Redesigning a minibinder for a Methanobacterium protein, swap by swap

Our starting design is a helical minibinder of 78 residues, set against a pyridoxamine 5'-phosphate oxidase family protein from Methanobacterium. Every structure here is a model, and every effect on binding is calculated rather than measured.

Target sequence: MTMTKEMIDAVEKDLVFLATSSKEGIPNVVPIGFARPIDDETILIADNYMNKTRKNLEENPNISLVTKDATKCPFQFKGKIEIVESGKYFDIVTEWGQNAMTKLTPKAAILMKVEEIYSIQPGPDAGKKIG

Starting binder: GLSPRQAVSRLFEEMGLSEADVSEEDMEVLIELMEHYQQGNYEPARILPTVDGPDPNNAFLRVLKEIIRQAMEAAAQQ

Backbone model:
């Protein structure tokens, strides 16, 4: 699925919430501060201090992201992740963290391939697939 | 006032935690976060909220969460 410029801007500017699940289906939801699209199909997420989230990601690659402000940024993203602990994408998330705190080194980069996009805008179009 | 390092050390003492349980690299993260907090820069604390899950035996995470809590409380008073 291909993100529009509006969707990319929303992920970059809004706080996003990350939903994960164990293989048994036990959910976990956390806010994340380091999530950014790197192209129109991929969102890169930094694992700085994940705990239950990281355990879920290791056993279930399915995730969902929602933007915080459904009236301005009405997007829900679903897809699958890959965890990488070195290389190009790891270096990118390391740079993101170090721009904010020079001593910060993340544990991993999480590559999300966006598979489905839904509107969460309040009103009659809520829940519609838009990409 | 206290230097960022002294403030972090005091926080370990107040919480009954030992700095010996924390690597030098992790101590540098705590000290840098404390320095930003002391300067009134709360942006690092706003972007680190991904710490999720209980770890009562991890001194680094317990102190990190407490500095974040103090910074977010201070930010809300502005």
């Amino acid at each position: 699925m291909t993100m529009t410029k509006e969707m990319i801007d929303a992920v970059e500017k809004d706080l996003v919430f990350l939903a994960t699940s164990s293989k048994e289906g036990i959910p976990n939801v956390v806010p994340i501060g380091f999530a950014r699209p790197i192209d129109d199909e991929t969102i890169l997420i930094a694992d700085n201090y994940m705990n239950k989230t990281r355990k879920n990601l290791e056993e279930n690659p399915n995730i969902s992201l929602v933007t915080k402000d459904a009236t301005k940024c009405p997007f829900q993203f679903k897809g699958k992740i890959e965890i990488v602990e070195s290389g190009k994408y790891f270096d990118i998330v390391t740079e993101w963290g170090q721009n904010a705190m020079t001593k910060l080194t993340p544990k991993a980069a999480i590559l999300m391939k966006v598979e489905e996009i839904y509107s969460i805008q309040p009103g009659p179009d809520a829940g519609k697939k838009i990409g | 006032g206290l230097s960022p390092r002294q403030a972090v050390s005091r926080l370990f003492e107040e919480m009954g935690l030992s700095e010996a349980d924390v690597s030098e690299e992790d101590m540098e993260v705590l000290i840098e976060l404390m320095e930003h907090y002391q300067q009134g820069n709360y942006e690092p604390a706003r972007i680190l909220p991904t710490v999720d899950g209980p770890d009562p035996n991890n001194a680094f995470l317990r102190v990190l969460k407490e500095i974040i809590r103090q910074a977010m409380e201070a930010a809300a008073q502005q």

The binder's second helix lies along the target loop running from Met101 to Lys103. Its third helix meets target Phe34, Tyr49, Met101 and Leu104, and its fourth also leans on Tyr49. The loop between those two helices reaches toward target Asn28, Val30 and Thr53.

Each round makes a swap in the template, meaning the best design so far, and compares the two. Swapped residues always belong to the binder.

Problem: Is Leu48 to Pro, in the third helix, predicted to enhance binding, harm it or leave it alone?

Solution: Harm it. Leu48 nestles against target Tyr49 and Leu104, while the proline variant cannot be placed reliably on the target. Proline has less hydrophobic reach and lacks the backbone NH that helices use, and either could be responsible.

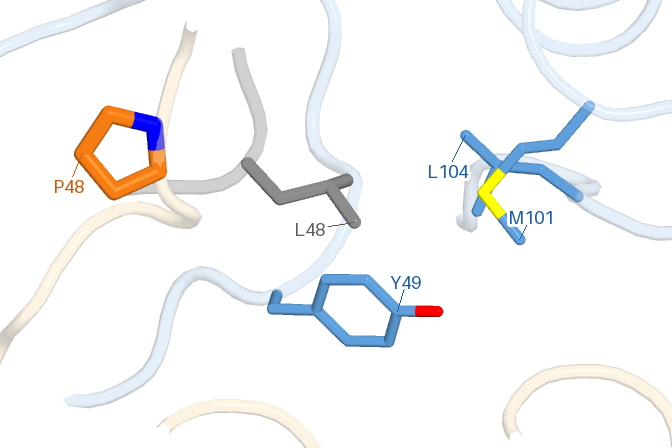
Leu48 to Pro near target Tyr49, Met101 and Leu104, with the old side chain gray, the new one orange and target residues blue. Here and below, any dashes link polar atoms that lie close in one sampled model; the text goes by what most predictions agree on, which may be fewer bonds.

Problem: Where does Gly53 to Asn, in the loop, stand against the template in predicted binding?

Solution: About level. Glycine only grazes target Asn51 and Lys52. Asparagine rests against Lys52 and hydrogen-bonds to Asn51 through its own backbone, while binder Pro49 picks up target Asn48. The extra contacts bring no clear benefit, so the template keeps glycine.

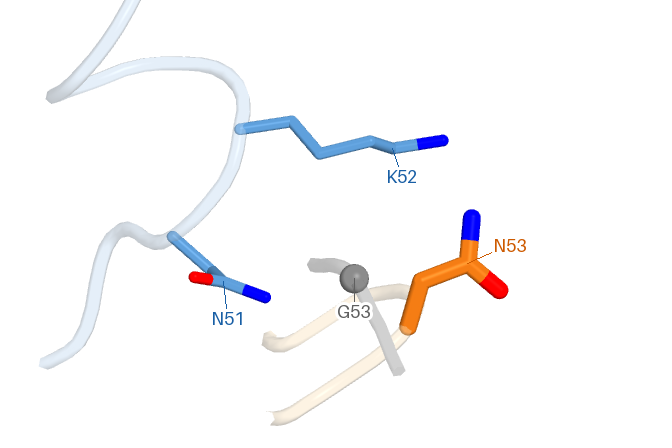
Gly53 to Asn beside target Asn51 and Lys52.

Problem: With Leu33 to Thr in the second helix, does the modelled binder hold on any differently?

Solution: Yes, it loses hold. Leu33 lies against target Met101, a natural pairing of greasy side chains. With threonine, the model settles on no trustworthy arrangement, perhaps because this shorter, more polar residue covers the methionine poorly.

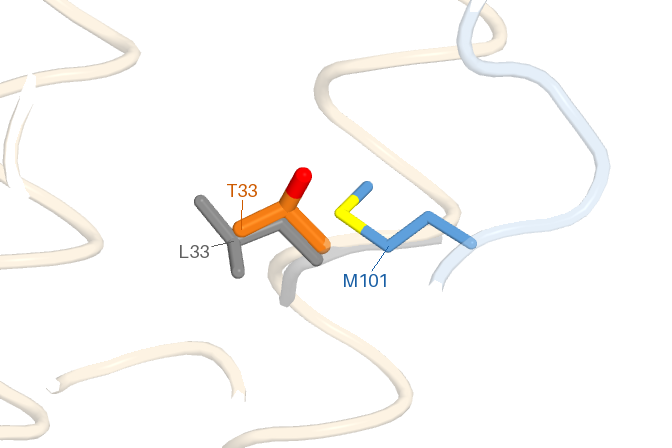
Leu33 to Thr, overlaid on the earlier design's pose, with target Met101.

Problem: Is the binder expected to bind better with Asp52 to Pro, in the loop?

Solution: No, worse. Asp52 touches target Val30 and hydrogen-bonds to Asn28, Thr53 and the backbone at Asn51 and Thr53. Proline's side chain can make no such bonds, which may be why the variant's position is uncertain.

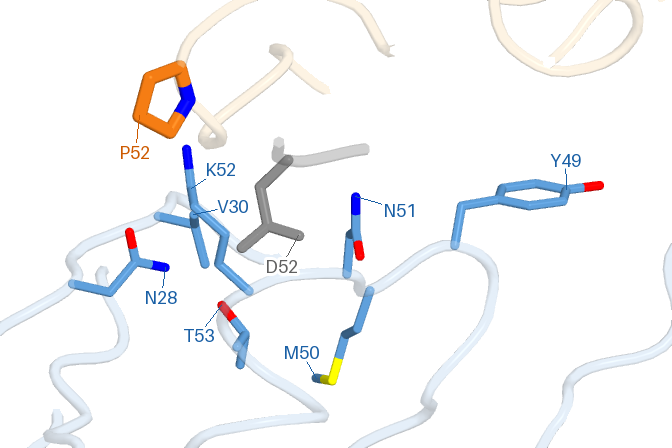
Asp52 to Pro, overlaid on the earlier design's pose, with target Asn28, Val30 and Tyr49 through Thr53.

Problem: Say we put Leu33 to Phe into the second helix. Predicted gain, loss or no real change?

Solution: A loss. Leucine's contact with target Met101 gives way to a complex that cannot be modelled with confidence. Phenylalanine is hydrophobic too, so together with the threonine result this suggests that size and shape matter here.

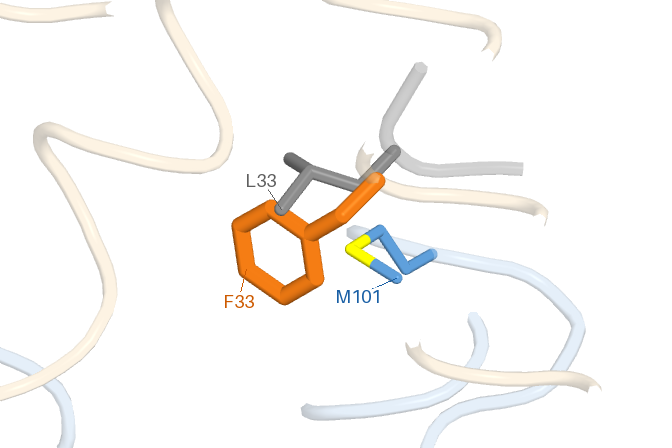
Leu33 to Phe next to target Met101.

Problem: Does Val29 to Lys, in the second helix, cost any computed binding?

Solution: Yes, it does. Val29 sits against target Lys103, and the variant finds no dependable placement. Replacing a compact hydrophobic group with a long, positive one beside another lysine is a plausible cause.

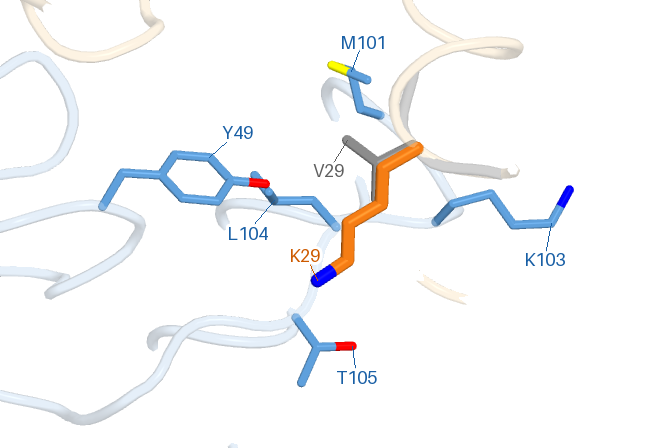
Val29 to Lys, overlaid on the earlier design's pose, with target Tyr49, Met101, Lys103, Leu104 and Thr105.

Problem: How should we classify the predicted effect of Glu28 to Lys, one position earlier?

Solution: Detrimental. Glu28 also lies against target Lys103, and reversing its charge leaves the docking in doubt. Repulsion between the lysines is a reasonable guess.

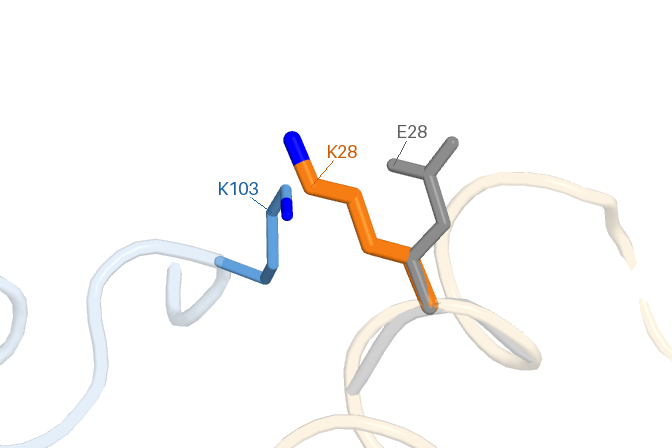
Glu28 to Lys, overlaid on the earlier design's pose, with target Lys103.

Problem: Does Pro54 to Ile, in the loop, come out ahead of the template in computed binding, or behind?

Solution: Neither; they are about even. Both residues merely brush target Asn51, so this position seems to contribute little. Proline stays.

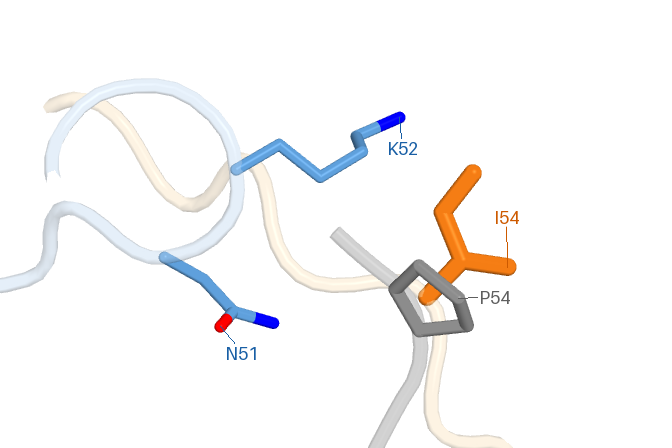
Pro54 to Ile near target Asn51 and Lys52.

Problem: Does Glu28 to Asp change the binder's predicted grip?

Solution: Not really. Aspartate is shorter but keeps both the negative charge and the contact with target Lys103. The template retains glutamate.

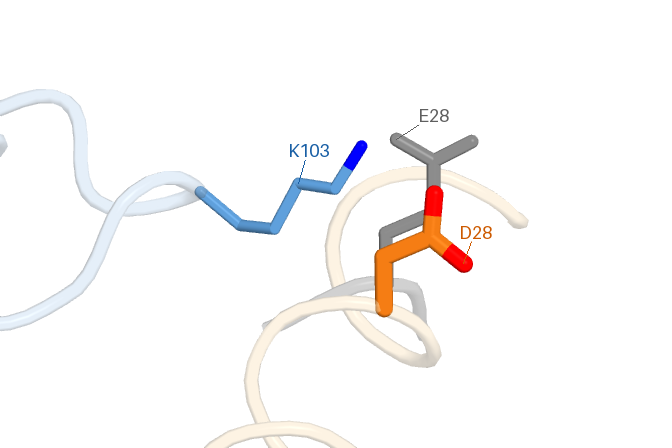
Glu28 to Asp beside target Lys103.

Problem: Does the modelled binder bind better with Val29 to Pro?

Solution: No, worse. Valine's contact with target Lys103 is replaced by no convincing fit at all. Proline may distort the second helix, though lysine's result suggests that simply losing valine could also matter.

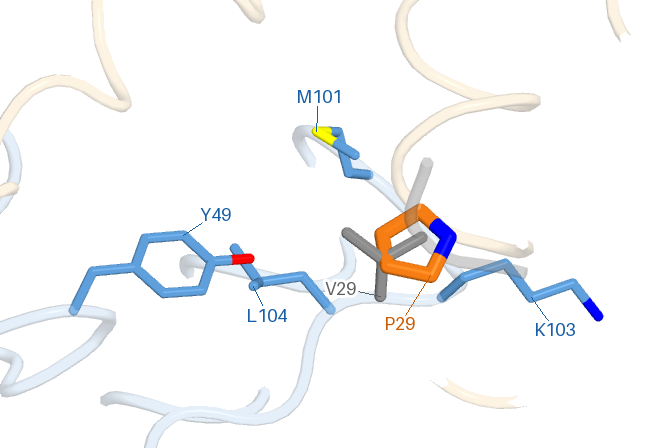
Val29 to Pro with target Tyr49, Met101, Lys103 and Leu104.

Problem: Suppose we make Pro49 to Ile, just past the third helix. Does predicted binding rise, fall or stay put?

Solution: It rises by a large margin. Proline only skims target Pro31, whereas isoleucine settles against Leu15, Pro31 and Ile32, a hydrophobic patch well suited to its branched side chain. Elsewhere, binder Val29 reaches target Met101, binder Glu43 forms a salt bridge with target Arg36, and binder Arg46 hydrogen-bonds to the backbone of target Gly33. Filling the patch appears to seat the whole binder better. This variant becomes the template.

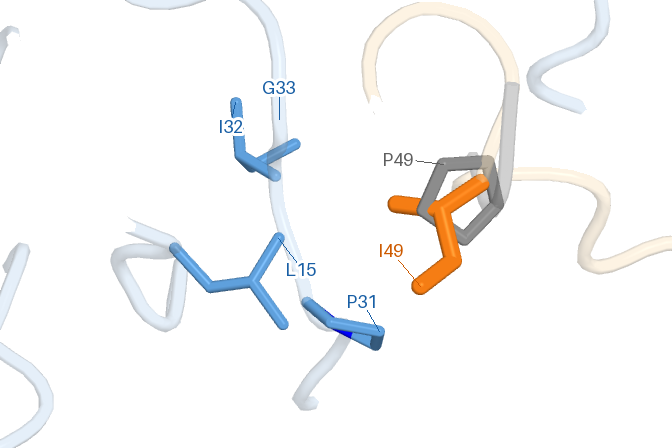
Pro49 to Ile with target Leu15, Pro31, Ile32 and Gly33.

Problem: Does Asp52 to Leu carry a cost in expected binding?

Solution: Yes. In this template, aspartate hydrogen-bonds to target Asn28, Thr53 and the backbone from Asn51 to Thr53. Leucine makes only glancing contact with Asn28, Val30 and Asn51. Binder Thr50 also loses target Val30 and its bond to the Pro31 backbone, and the Glu43 salt bridge goes. A nonpolar group seems a poor match for this polar site.

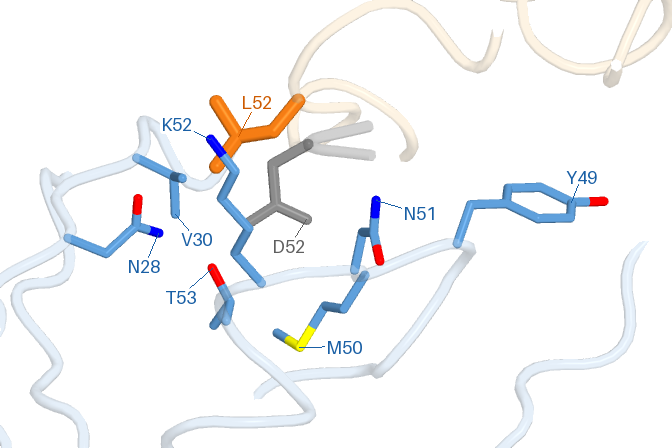
Asp52 to Leu with target Asn28, Val30 and Tyr49 through Thr53.

Problem: Is Glu28 to Tyr enhancing, neutral or detrimental for modelled affinity?

Solution: Neutral, and it is not adopted. Tyrosine lies against target Lys103 as glutamate does, so a negative charge appears optional here. Binder Glu43 loses its salt bridge to target Arg36 with no evident penalty, which argues that the bridge is dispensable.

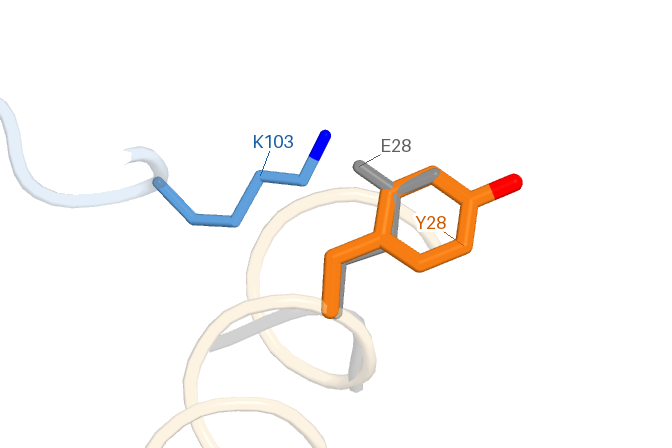
Glu28 to Tyr beside target Lys103.

Problem: Where does Asp52 to Thr place relative to the template in predicted binding?

Solution: Behind. Threonine keeps the contact with target Val30 but none of aspartate's hydrogen bonds, and the Glu43 salt bridge disappears too. Polarity alone seems insufficient; aspartate's carboxylate is probably what suits this run of backbone NH groups.

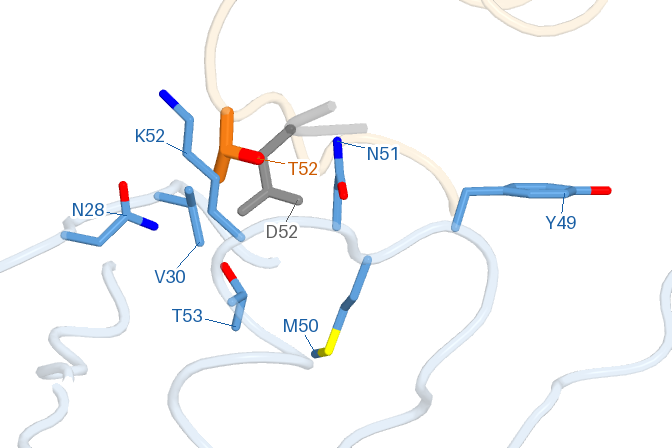
Asp52 to Thr with target Asn28, Val30 and Tyr49 through Thr53.

Problem: If we swap Leu64 to Ser in the fourth helix, does the computed hold change?

Solution: Yes, it weakens greatly. Leu64 presses on the target's Tyr49, while serine keeps no consistent contact with the target. The small, polar side chain probably leaves the aromatic ring less covered and may also loosen the binder's own core.

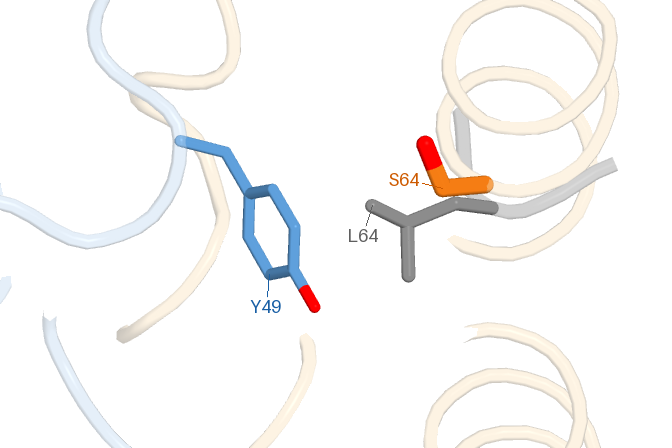
Leu64 to Ser next to target Tyr49.

Problem: Is binding predicted to improve with Ile49 to Ala?

Solution: No, it gets worse. Alanine gives up target Leu15 and Ile32 and scarcely reaches Pro31. Binder Thr50 loses target Val30, and the Glu43 salt bridge is absent. This suggests that isoleucine's advantage comes from its hydrophobic bulk, beyond just removing proline.

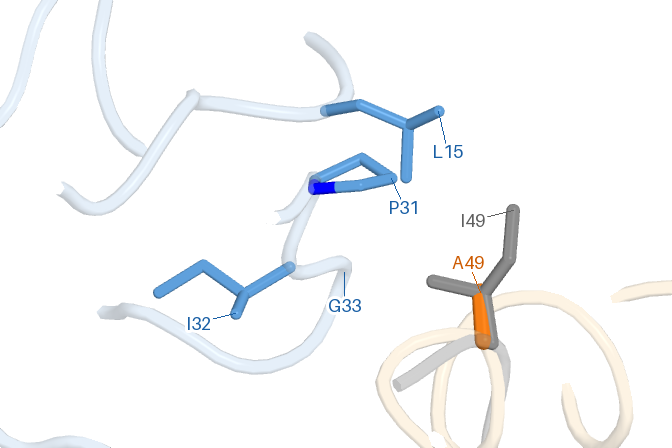
Ile49 to Ala with target Leu15, Pro31, Ile32 and Gly33.

Problem: Say we make Gly53 to Asn in the present template. Predicted gain, loss or no real change?

Solution: A gain. Asparagine rests against target Asn51, which glycine hardly reaches. The same swap made little difference alongside Pro49, so its value may depend on how Ile49 positions the loop, though the contacts alone do not explain the difference. Asn53 joins the template.

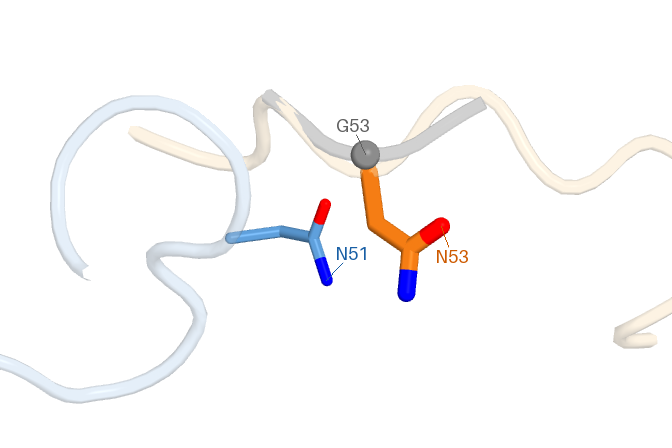
Gly53 to Asn beside target Asn51.

Problem: Does Thr50 to Ser, in the same loop, cost any modelled binding?

Solution: Yes, some is lost. Threonine touches target Val30 and Ile32 and hydrogen-bonds to the Pro31 backbone. Serine keeps only Ile32. Since both have a hydroxyl, threonine's methyl likely supplies packing and helps aim the bond. Thr50 stays.

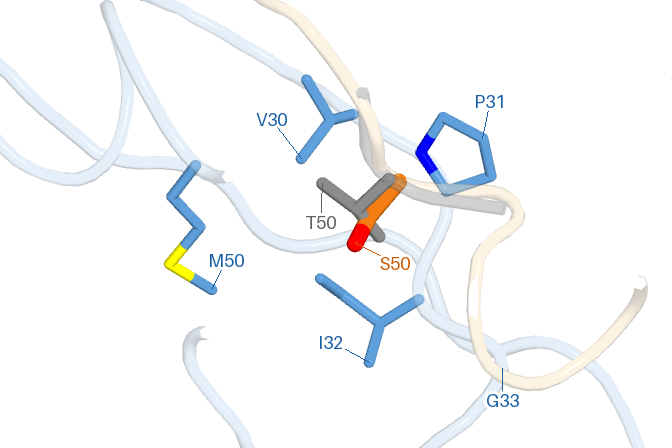
Thr50 to Ser with target Val30, Pro31, Ile32, Gly33 and Met50.

The best design overall carries Pro49 to Ile and Gly53 to Asn. It is predicted to bind far better than the start, with a confidently modelled interface.

Final binder: GLSPRQAVSRLFEEMGLSEADVSEEDMEVLIELMEHYQQGNYEPARILITVDNPDPNNAFLRVLKEIIRQAMEAAAQQ

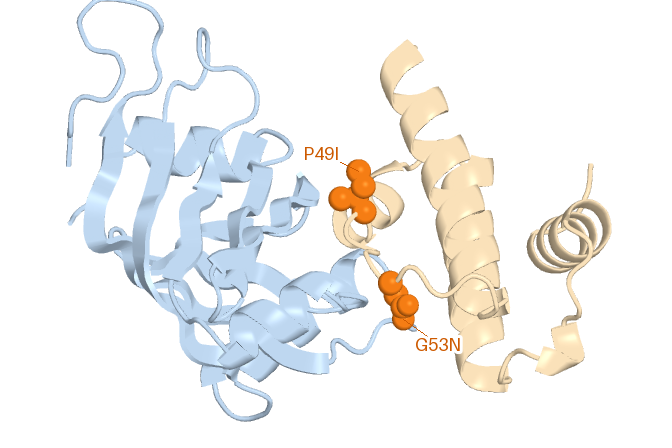
The final complex, with the target pale blue, the binder pale orange and the side chains that differ from the start as orange spheres.

What does this target want? The predictions favor a binder loop that pairs hydrophobic packing with precise hydrogen bonds. Position 49 does best with isoleucine's bulk against target Leu15, Pro31 and Ile32. Position 50 prefers threonine to serine, and position 52 prefers aspartate, bonded to the target's Asn51 to Thr53 stretch, over proline, leucine or threonine. Asparagine at 53 helps once Ile49 is present.

On the helices, the predictions favor leucines at 48 and 64 against target Tyr49, leucine at 33 against Met101, and valine at 29 beside Met101 and Lys103. Binder Glu32 hydrogen-bonds to target Thr102 and the Lys103 backbone, but no swap tests its importance. Binder positions 28 and 54 are more forgiving.

The models argue against proline at helical positions 29 and 48, lysine facing target Lys103, small side chains at 49 or 64, and either a smaller polar residue or a bulkier aromatic one at 33.